Client: My target is a dinitrogenase iron-molybdenum cofactor biosynthesis domain-containing protein from Chlamydiota, possibly just one domain of it. Where does my nanobody sit on it?

Target sequence: MKILVPSQGEDIISKIDNHFAKAKHFIFMDTDKDVWEIFENEFIHEKHSGDKIANKAKDLKIDTFIVKNIGPHAFDILTNQGIKIFYYEKGSIKDAISKLKKNELSQMFKANKKHGAILGED

Starting nanobody: EVQLVESGGGLVQPGRSLTLSCAASGFTVSNYNMGWYRQAPGKQRELVAAIGLSRTDYADSVKGRFTISRDNAKNSIYLQMNSLRPEDTALYYCAARYFYFGGPKIYWGQGTQVTVSS

Folding the sequences together gives this model.
Amino acid sequence: MKILVPSQGEDIISKIDNHFAKAKHFIFMDTDKDVWEIFENEFIHEKHSGDKIANKAKDLKIDTFIVKNIGPHAFDILTNQGIKIFYYEKGSIKDAISKLKKNELSQMFKANKKHGAILGED
Amino acid sequence: EVQLVESGGGLVQPGRSLTLSCAASGFTVSNYNMGWYRQAPGKQRELVAAIGLSRTDYADSVKGRFTISRDNAKNSIYLQMNSLRPEDTALYYCAARYFYFGGPKIYWGQGTQVTVSS
């Protein structure tokens, strides 16, 4: 799996960011190679930054996102590319990825701006 | 902003040692892929040593003589250069590789000169 997660910090023990489009950093994880990289969000100050991030996901061969919140346009761009989106409320990115590998995260089938909508629809 | 400042270059005799230092600002060195490159006059810039999260890599010409290391407390990387040879004469650059969604970018320092001659 090639995973992207919005991050509050520069490493895998950093907390997941509350915001998809306005996260300064993203953590990339290739679970097959057991390697991770930090990605800088060059779109953070741009209009439609979430859409621009989502449009780059196919070029990077990303198959999975883990998010706390995501807007409807970015969600649609990712899912139209066959990319799966999973919910994680809080904790480290390392913990989020571990839970994903154990099938302990809920897959999102629609965008959210609030936590409750995801939990009620899984 | 990202800044990389090299130091420790100089003139040395063959067989001697030097330590190059690279002080980084604007990012945490332990979280990024970093390396040392060198460029001799009329030659292309070449990778000498790289340090990532879990591995180090060396050019064949320097294996066993050069060691890359990291000091997180000083936010710095180093290149220990032992058994120096005249062919090691070059301008040595510190580099940091960033990943953007649009692709990778390499940030360079200004370079520090190493001259190995009798």

Consultant: Numbering each chain sequentially, it sits along the target strand from W36 to E40, reaching the loop residues E10 and E42 and a nearby helix. The site mixes acidic and hydrophobic side chains. All structures and effects here are predictions from models, untested by experiment.

Client: I'm tempted to drop the mutant with Y to R at position 32 and F to K at position 101. Would I miss a better binder?

Consultant: No, drop it; predicted binding declines sharply. In the starting design, our template, Y32 in CDR1 hydrogen-bonds to target E10 and E40, while F101 in CDR3 nestles among target residues including F26, F39, I53 and L60. The mutant has no reliable pose to inspect. Burying a charged lysine in that pocket is probably costly, but either substitution could be responsible.

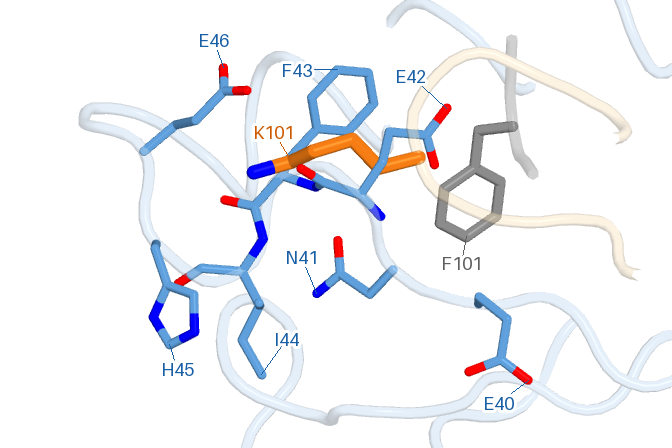
F to K at position 101, overlaid on the template's pose near target E40 to E46, with the old side chain gray, the new one orange and target residues blue. The close-ups each come from a single predicted structure, whose polar contacts are dashed; the discussion ignores those that don't recur across predictions.

Client: Describe the consequence of N to S at position 31 with F to M at position 99.

Consultant: Improvement, predicted to be large. S31 keeps the contact with target E10 and adds a hydrogen bond to its backbone. M99, like the phenylalanine, lies against target E37 and F39 and pairs backbone to backbone with E40. Elsewhere, binder Y32 gains packing on E40 and binder R97 forms a salt bridge to E37, though F101 loses touch with target L4. The slimmer side chains may let the loops settle better. This mutant becomes the template.

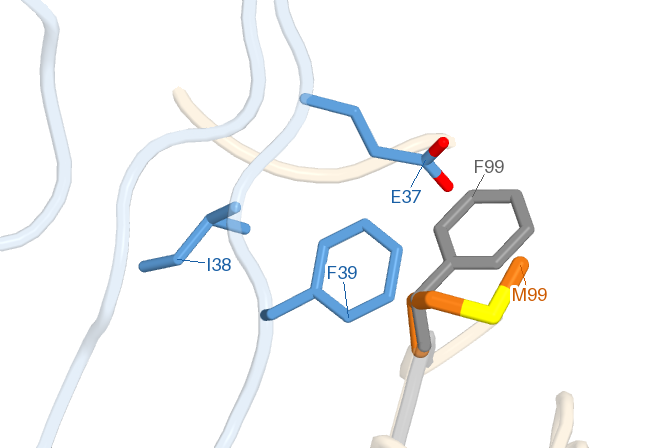
F to M at position 99, beside target E37, I38 and F39.

Client: For my report, what is the expected effect of N to Q at position 33 with G to S at position 102?

Consultant: They are expected to enhance binding. N33 only grazes target E37, and Q33 makes no lasting contact. S102 keeps glycine's backbone hydrogen bond to target E42 and adds another through its hydroxyl, a good partner for a carboxylate. That may help, although the two substitutions aren't separated. Both join the template.

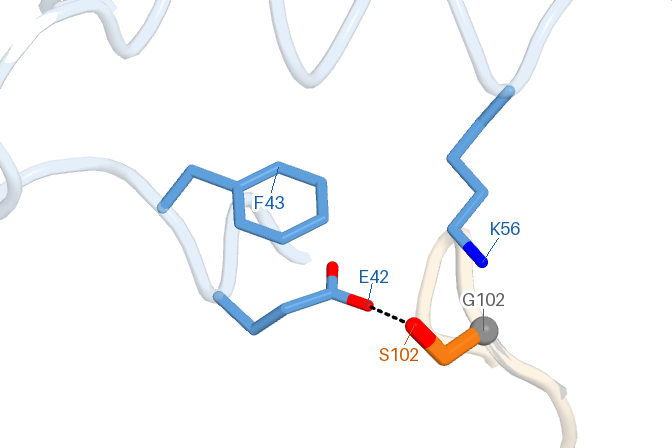
G to S at position 102, beside target E42, F43 and K56.

Client: How's binding affected by F to L at position 27 with L to F at position 53?

Consultant: Negatively, in the prediction, so the template stays. Either residue at 53 rests against target W36. F27's faint contact with target E10 disappears with leucine, and neighboring binder T28 loses its backbone hydrogen bond to E10. The ring at 27 may help shape CDR1.

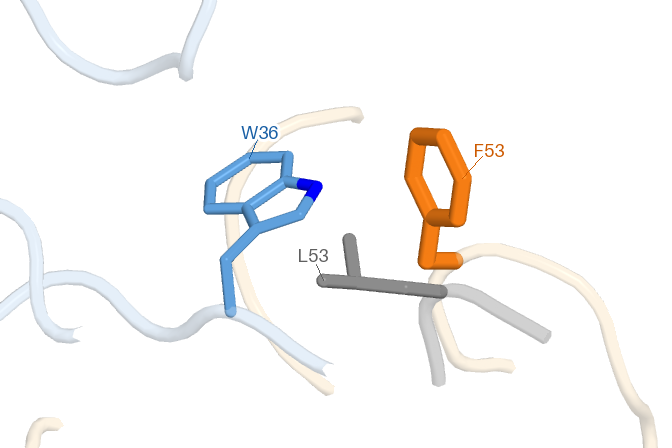
L to F at position 53, beside target W36.

Client: Would I miss a better binder by dropping G to R at position 52 with M to L at position 99?

Consultant: Yes, keep it; it is predicted to bind better. G52 has no stable contact, whereas R52 reaches from CDR2 to hydrogen-bond with the backbone of target W36 and lie along E37. It also forms a salt bridge with E37, while binder R97 loses its own. L99 preserves methionine's contacts. Arginine's length and charge seem suited to this acidic strand, though leucine may contribute too. The template takes both.

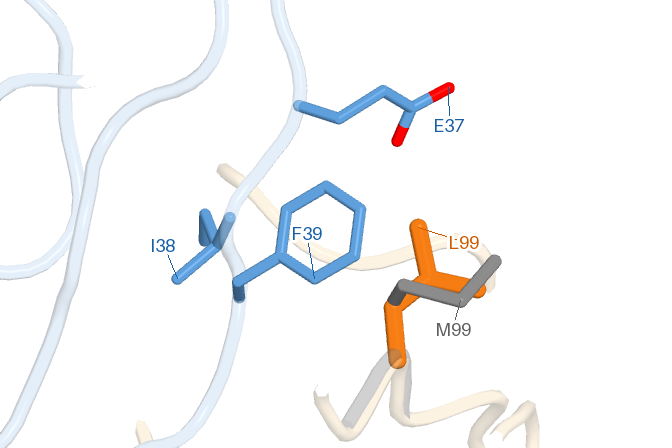
M to L at position 99, beside target E37, I38 and F39.

Client: Give me a verdict on Y to F at position 32 with L to M at position 53.

Consultant: Decline, as modelled, so neither is kept. M53 still touches target W36. F32 stays against target E10 and I38 but, lacking the hydroxyl, loses the hydrogen bonds to E10 and E40, along with the packing on E40. This suggests that tyrosine's polar tip matters between these carboxylates.

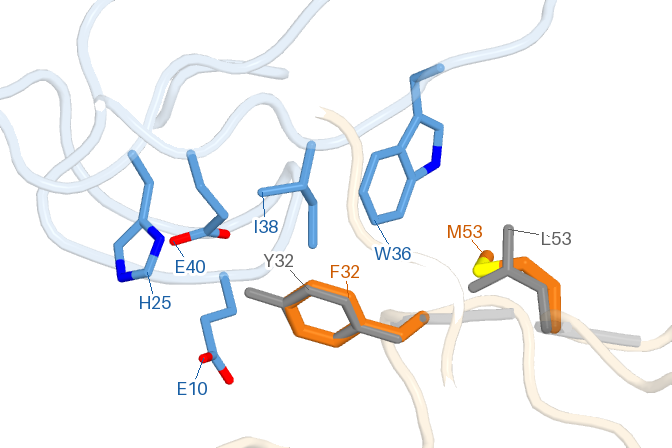
Y to F at position 32 and L to M at position 53, with target E10, H25, W36, I38 and E40.

Client: What effect should I report for L to W at position 53 with Y to K at position 100?

Consultant: They are expected to diminish binding greatly. W53 retains contact with target W36. Y100 spans target E40 and E42, but K100 touches only E42, and binder Y32 also lets go of E40. Lysine forms no salt bridge here, so nearby acids apparently aren't enough to make a positive charge useful. The template stands.

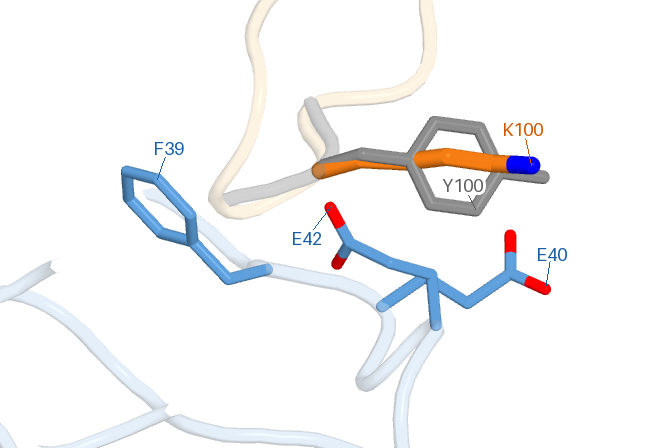
Y to K at position 100, beside target F39, E40 and E42.

Client: How's binding affected by L to V at position 99 with F to M at position 101?

Consultant: Negatively, by prediction, and neither carries forward. The shorter V99 no longer reaches target E37, and binder R52 loses its salt bridge there. M101 stays in the pocket but misses target N41, I53 and L60. Both side chains remain hydrophobic, so reach and shape probably count as well.

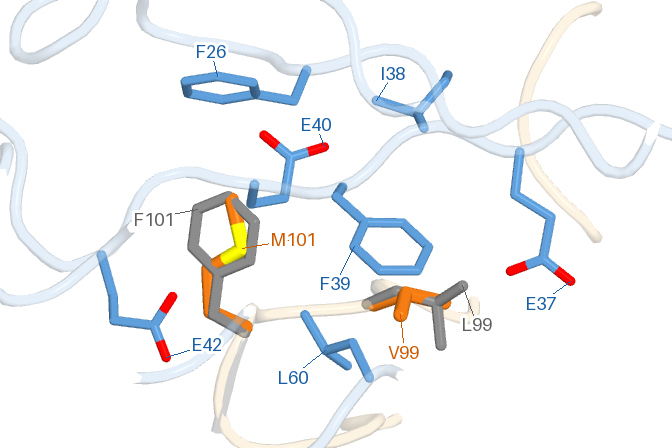
L to V at position 99 and F to M at position 101, with target F26, E37 to E40, E42 and L60.

Client: Suppose I drop R to N at position 52 with L to K at position 99. Am I losing a better binder?

Consultant: No, drop it; computed binding declines. N52 loses all of arginine's contacts with target W36 and E37. K99 keeps leucine's contacts and adds its own salt bridge to E37, which apparently cannot make up the difference.

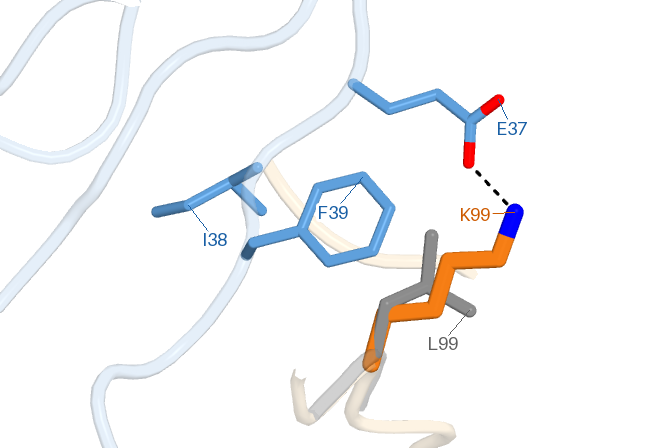
L to K at position 99, beside target E37, I38 and F39.

Client: What follows from F to R at position 27 with Y to I at position 100?

Consultant: Decline, predicted to be steep, so the template holds. R27 trades a marginal contact with target E10 for a salt bridge to E40, and I100 still touches target E40 and E42. However, binder T28 loses both hydrogen bonds to E10, and Y32 its packing on E40. The new charge pair may come at the expense of CDR1's arrangement, and losing the ring at 100 could also hurt.

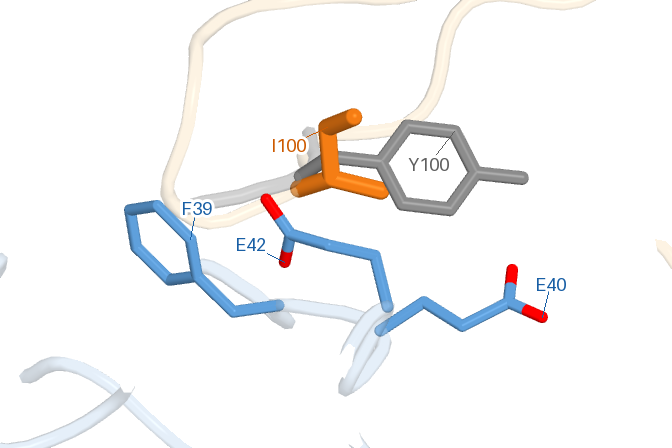
Y to I at position 100, beside target F39, E40 and E42.

Client: Briefly, what is expected from Y to H at position 100 with F to E at position 101?

Consultant: They are expected to diminish binding severely, and both are set aside. The template's rings cover target E40 and E42 and fill the pocket. The mutant cannot be placed with confidence, so its contacts are unknown. Glutamate plausibly suits neither a hydrophobic pocket nor its acidic surroundings.

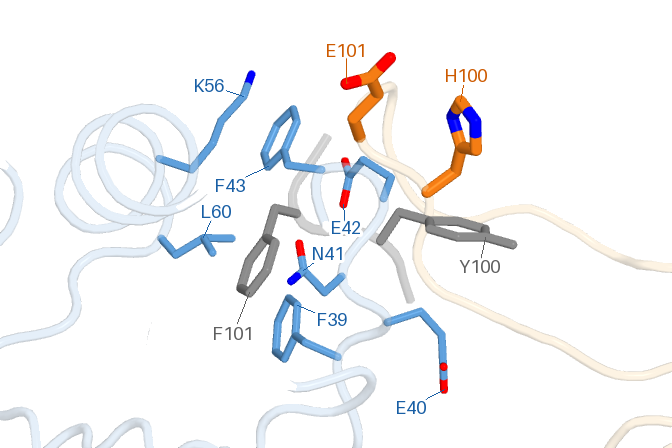
Y to H at position 100 and F to E at position 101, overlaid on the template's pose near target F39 to F43, K56 and L60.

Client: How's binding affected by L to F at position 53 with Y to F at position 98?

Consultant: It isn't, really, in the prediction, so the template stays. F53 still meets target W36 and F98 still meets target E40, although binder Y32 loses its packing on E40. The hydroxyl at 98 looks dispensable. F53 also seems tolerated, which points toward position 27 in the earlier mutant containing F53.

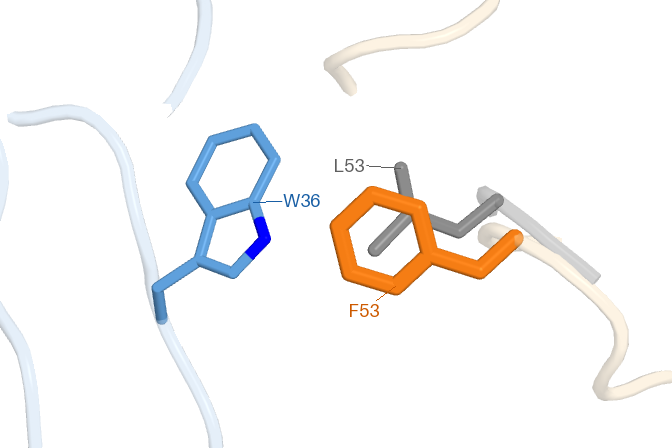
L to F at position 53, with target W36.

Client: Would dropping F to Q at position 27 with S to E at position 102 cost me a better binder?

Consultant: No, drop it; modelled binding falls a long way, and the nanobody sits differently. Q27 brushes target K33 and V35 instead of E10. E102 forms a salt bridge with target K94 in place of serine's hydrogen bonds to E42. Repulsion from E42 could encourage that shift, as could an altered CDR1.

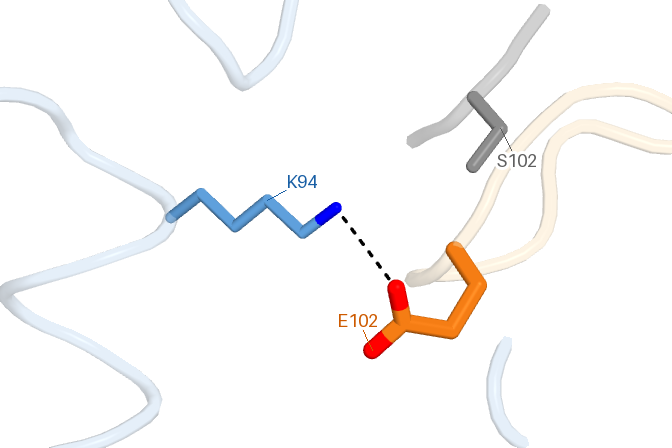
S to E at position 102 near target K94, with the template overlaid on the mutant's pose.

Client: Sum up L to G at position 53 with Y to I at position 98.

Consultant: Decline, computed to be large, so neither is adopted. Glycine has no side chain to rest on target W36, and I98 hardly reaches target E40. Binder T28, S31 and Y32 each lose a hydrogen bond to target E10, though S31 gains a different one. Removing bulk at these positions may loosen the wider interface.

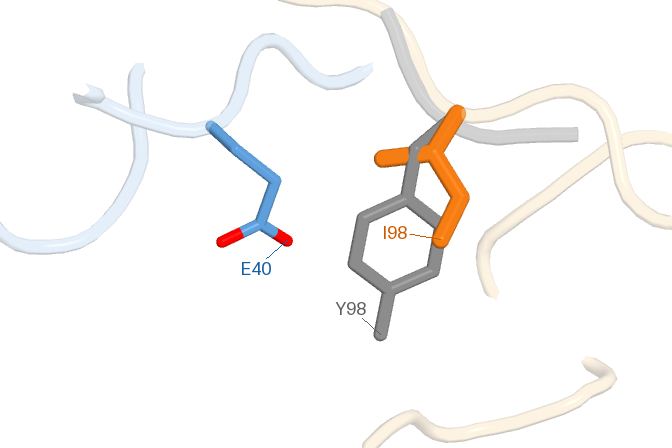
Y to I at position 98, beside target E40.

Client: What should my report say about Y to L at position 32 with Y to F at position 100?

Consultant: They are expected to diminish binding, leaving the template unchanged. F100 keeps the contacts with target E40 and E42. L32 merely skims target I38 and loses tyrosine's hold on E10 and E40, which seems the likelier cause.

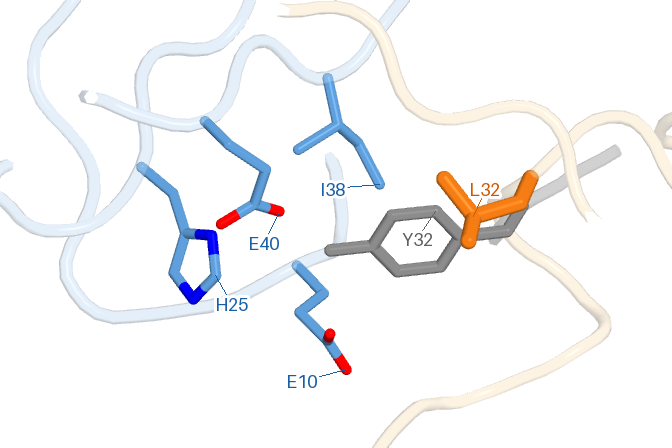
Y to L at position 32, beside target E10, H25, I38 and E40.

Client: How's binding affected by L to M at position 53 with L to D at position 99?

Consultant: Negatively, according to the model, so neither stays. M53 maintains contact with target W36. D99 keeps the packing on target F39 and the backbone bond to E40, but puts a negative charge beside E37. Binder R52 also loses its packing and salt bridge with E37, consistent with repulsion disturbing that patch.

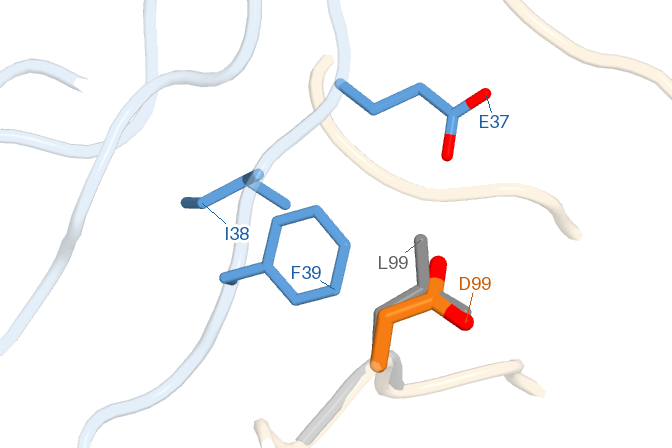
L to D at position 99, beside target E37, I38 and F39.

Client: I'm tempted to drop S to W at position 31 with F to N at position 101. Would I miss a better binder?

Consultant: No, drop it; predicted binding is far weaker. In the template, S31 bonds to the backbone of target E10 and fits against W36 and I38, while F101 fills the pocket. No dependable pose emerges for the mutant, so I can only infer that tryptophan may crowd its site and asparagine is too small and polar for the pocket.

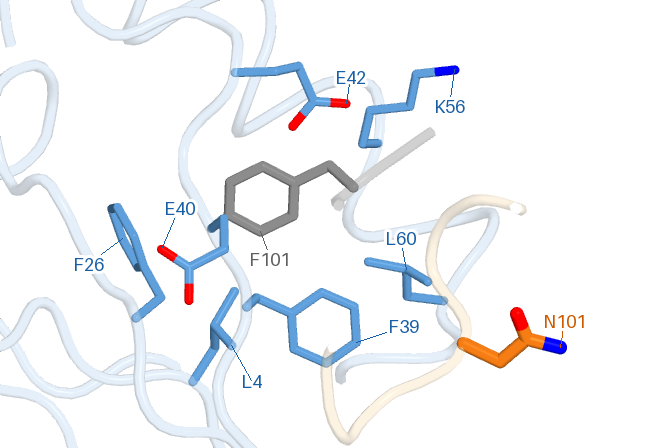
F to N at position 101, overlaid on the template's pose near target L4, F26, F39, E40, E42, K56 and L60.

Client: Which design comes out best overall?

Consultant: The current template, predicted to bind far better than the start, with a confidently modelled interface. It carries N to S at position 31, N to Q at position 33, G to R at position 52, F to L at position 99 and G to S at position 102.

Final sequence: EVQLVESGGGLVQPGRSLTLSCAASGFTVSSYQMGWYRQAPGKQRELVAAIRLSRTDYADSVKGRFTISRDNAKNSIYLQMNSLRPEDTALYYCAARYLYFSGPKIYWGQGTQVTVSS

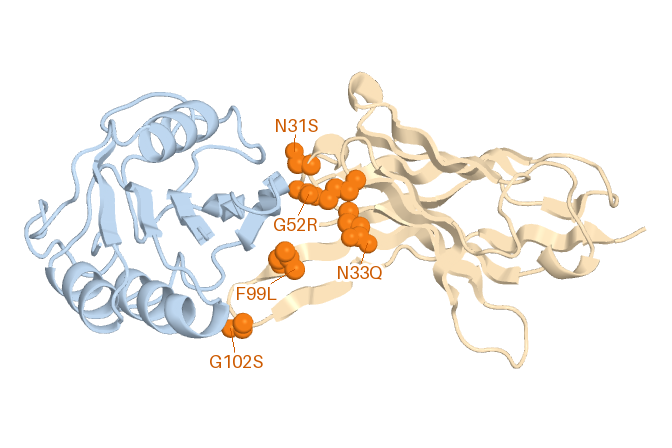
The final complex, with the target pale blue, the binder pale orange and side chains that differ from the start as orange spheres.

Client: So what does this target want from a binder?

Consultant: The predictions favor phenylalanine at binder position 101, filling the pocket around target F26, F39, I53 and L60. They also favor leucine at 99, with its backbone paired to target E40, aromatic rings at 98 and 100, and a hydrophobic side chain at 53 against target W36.

Around that core, they favor well-placed partners for the target's glutamates: binder T28 and a small S31 for E10, Y32 for both E10 and E40, R52 for E37, and S102 for E42. Binder F27 seems worth keeping to support CDR1.

They disfavor polar or charged residues at 101, acids at 99 or 102, and new salt bridges gained at the cost of existing packing and hydrogen bonds. Because the substitutions come in pairs, each preference at a single position remains an inference.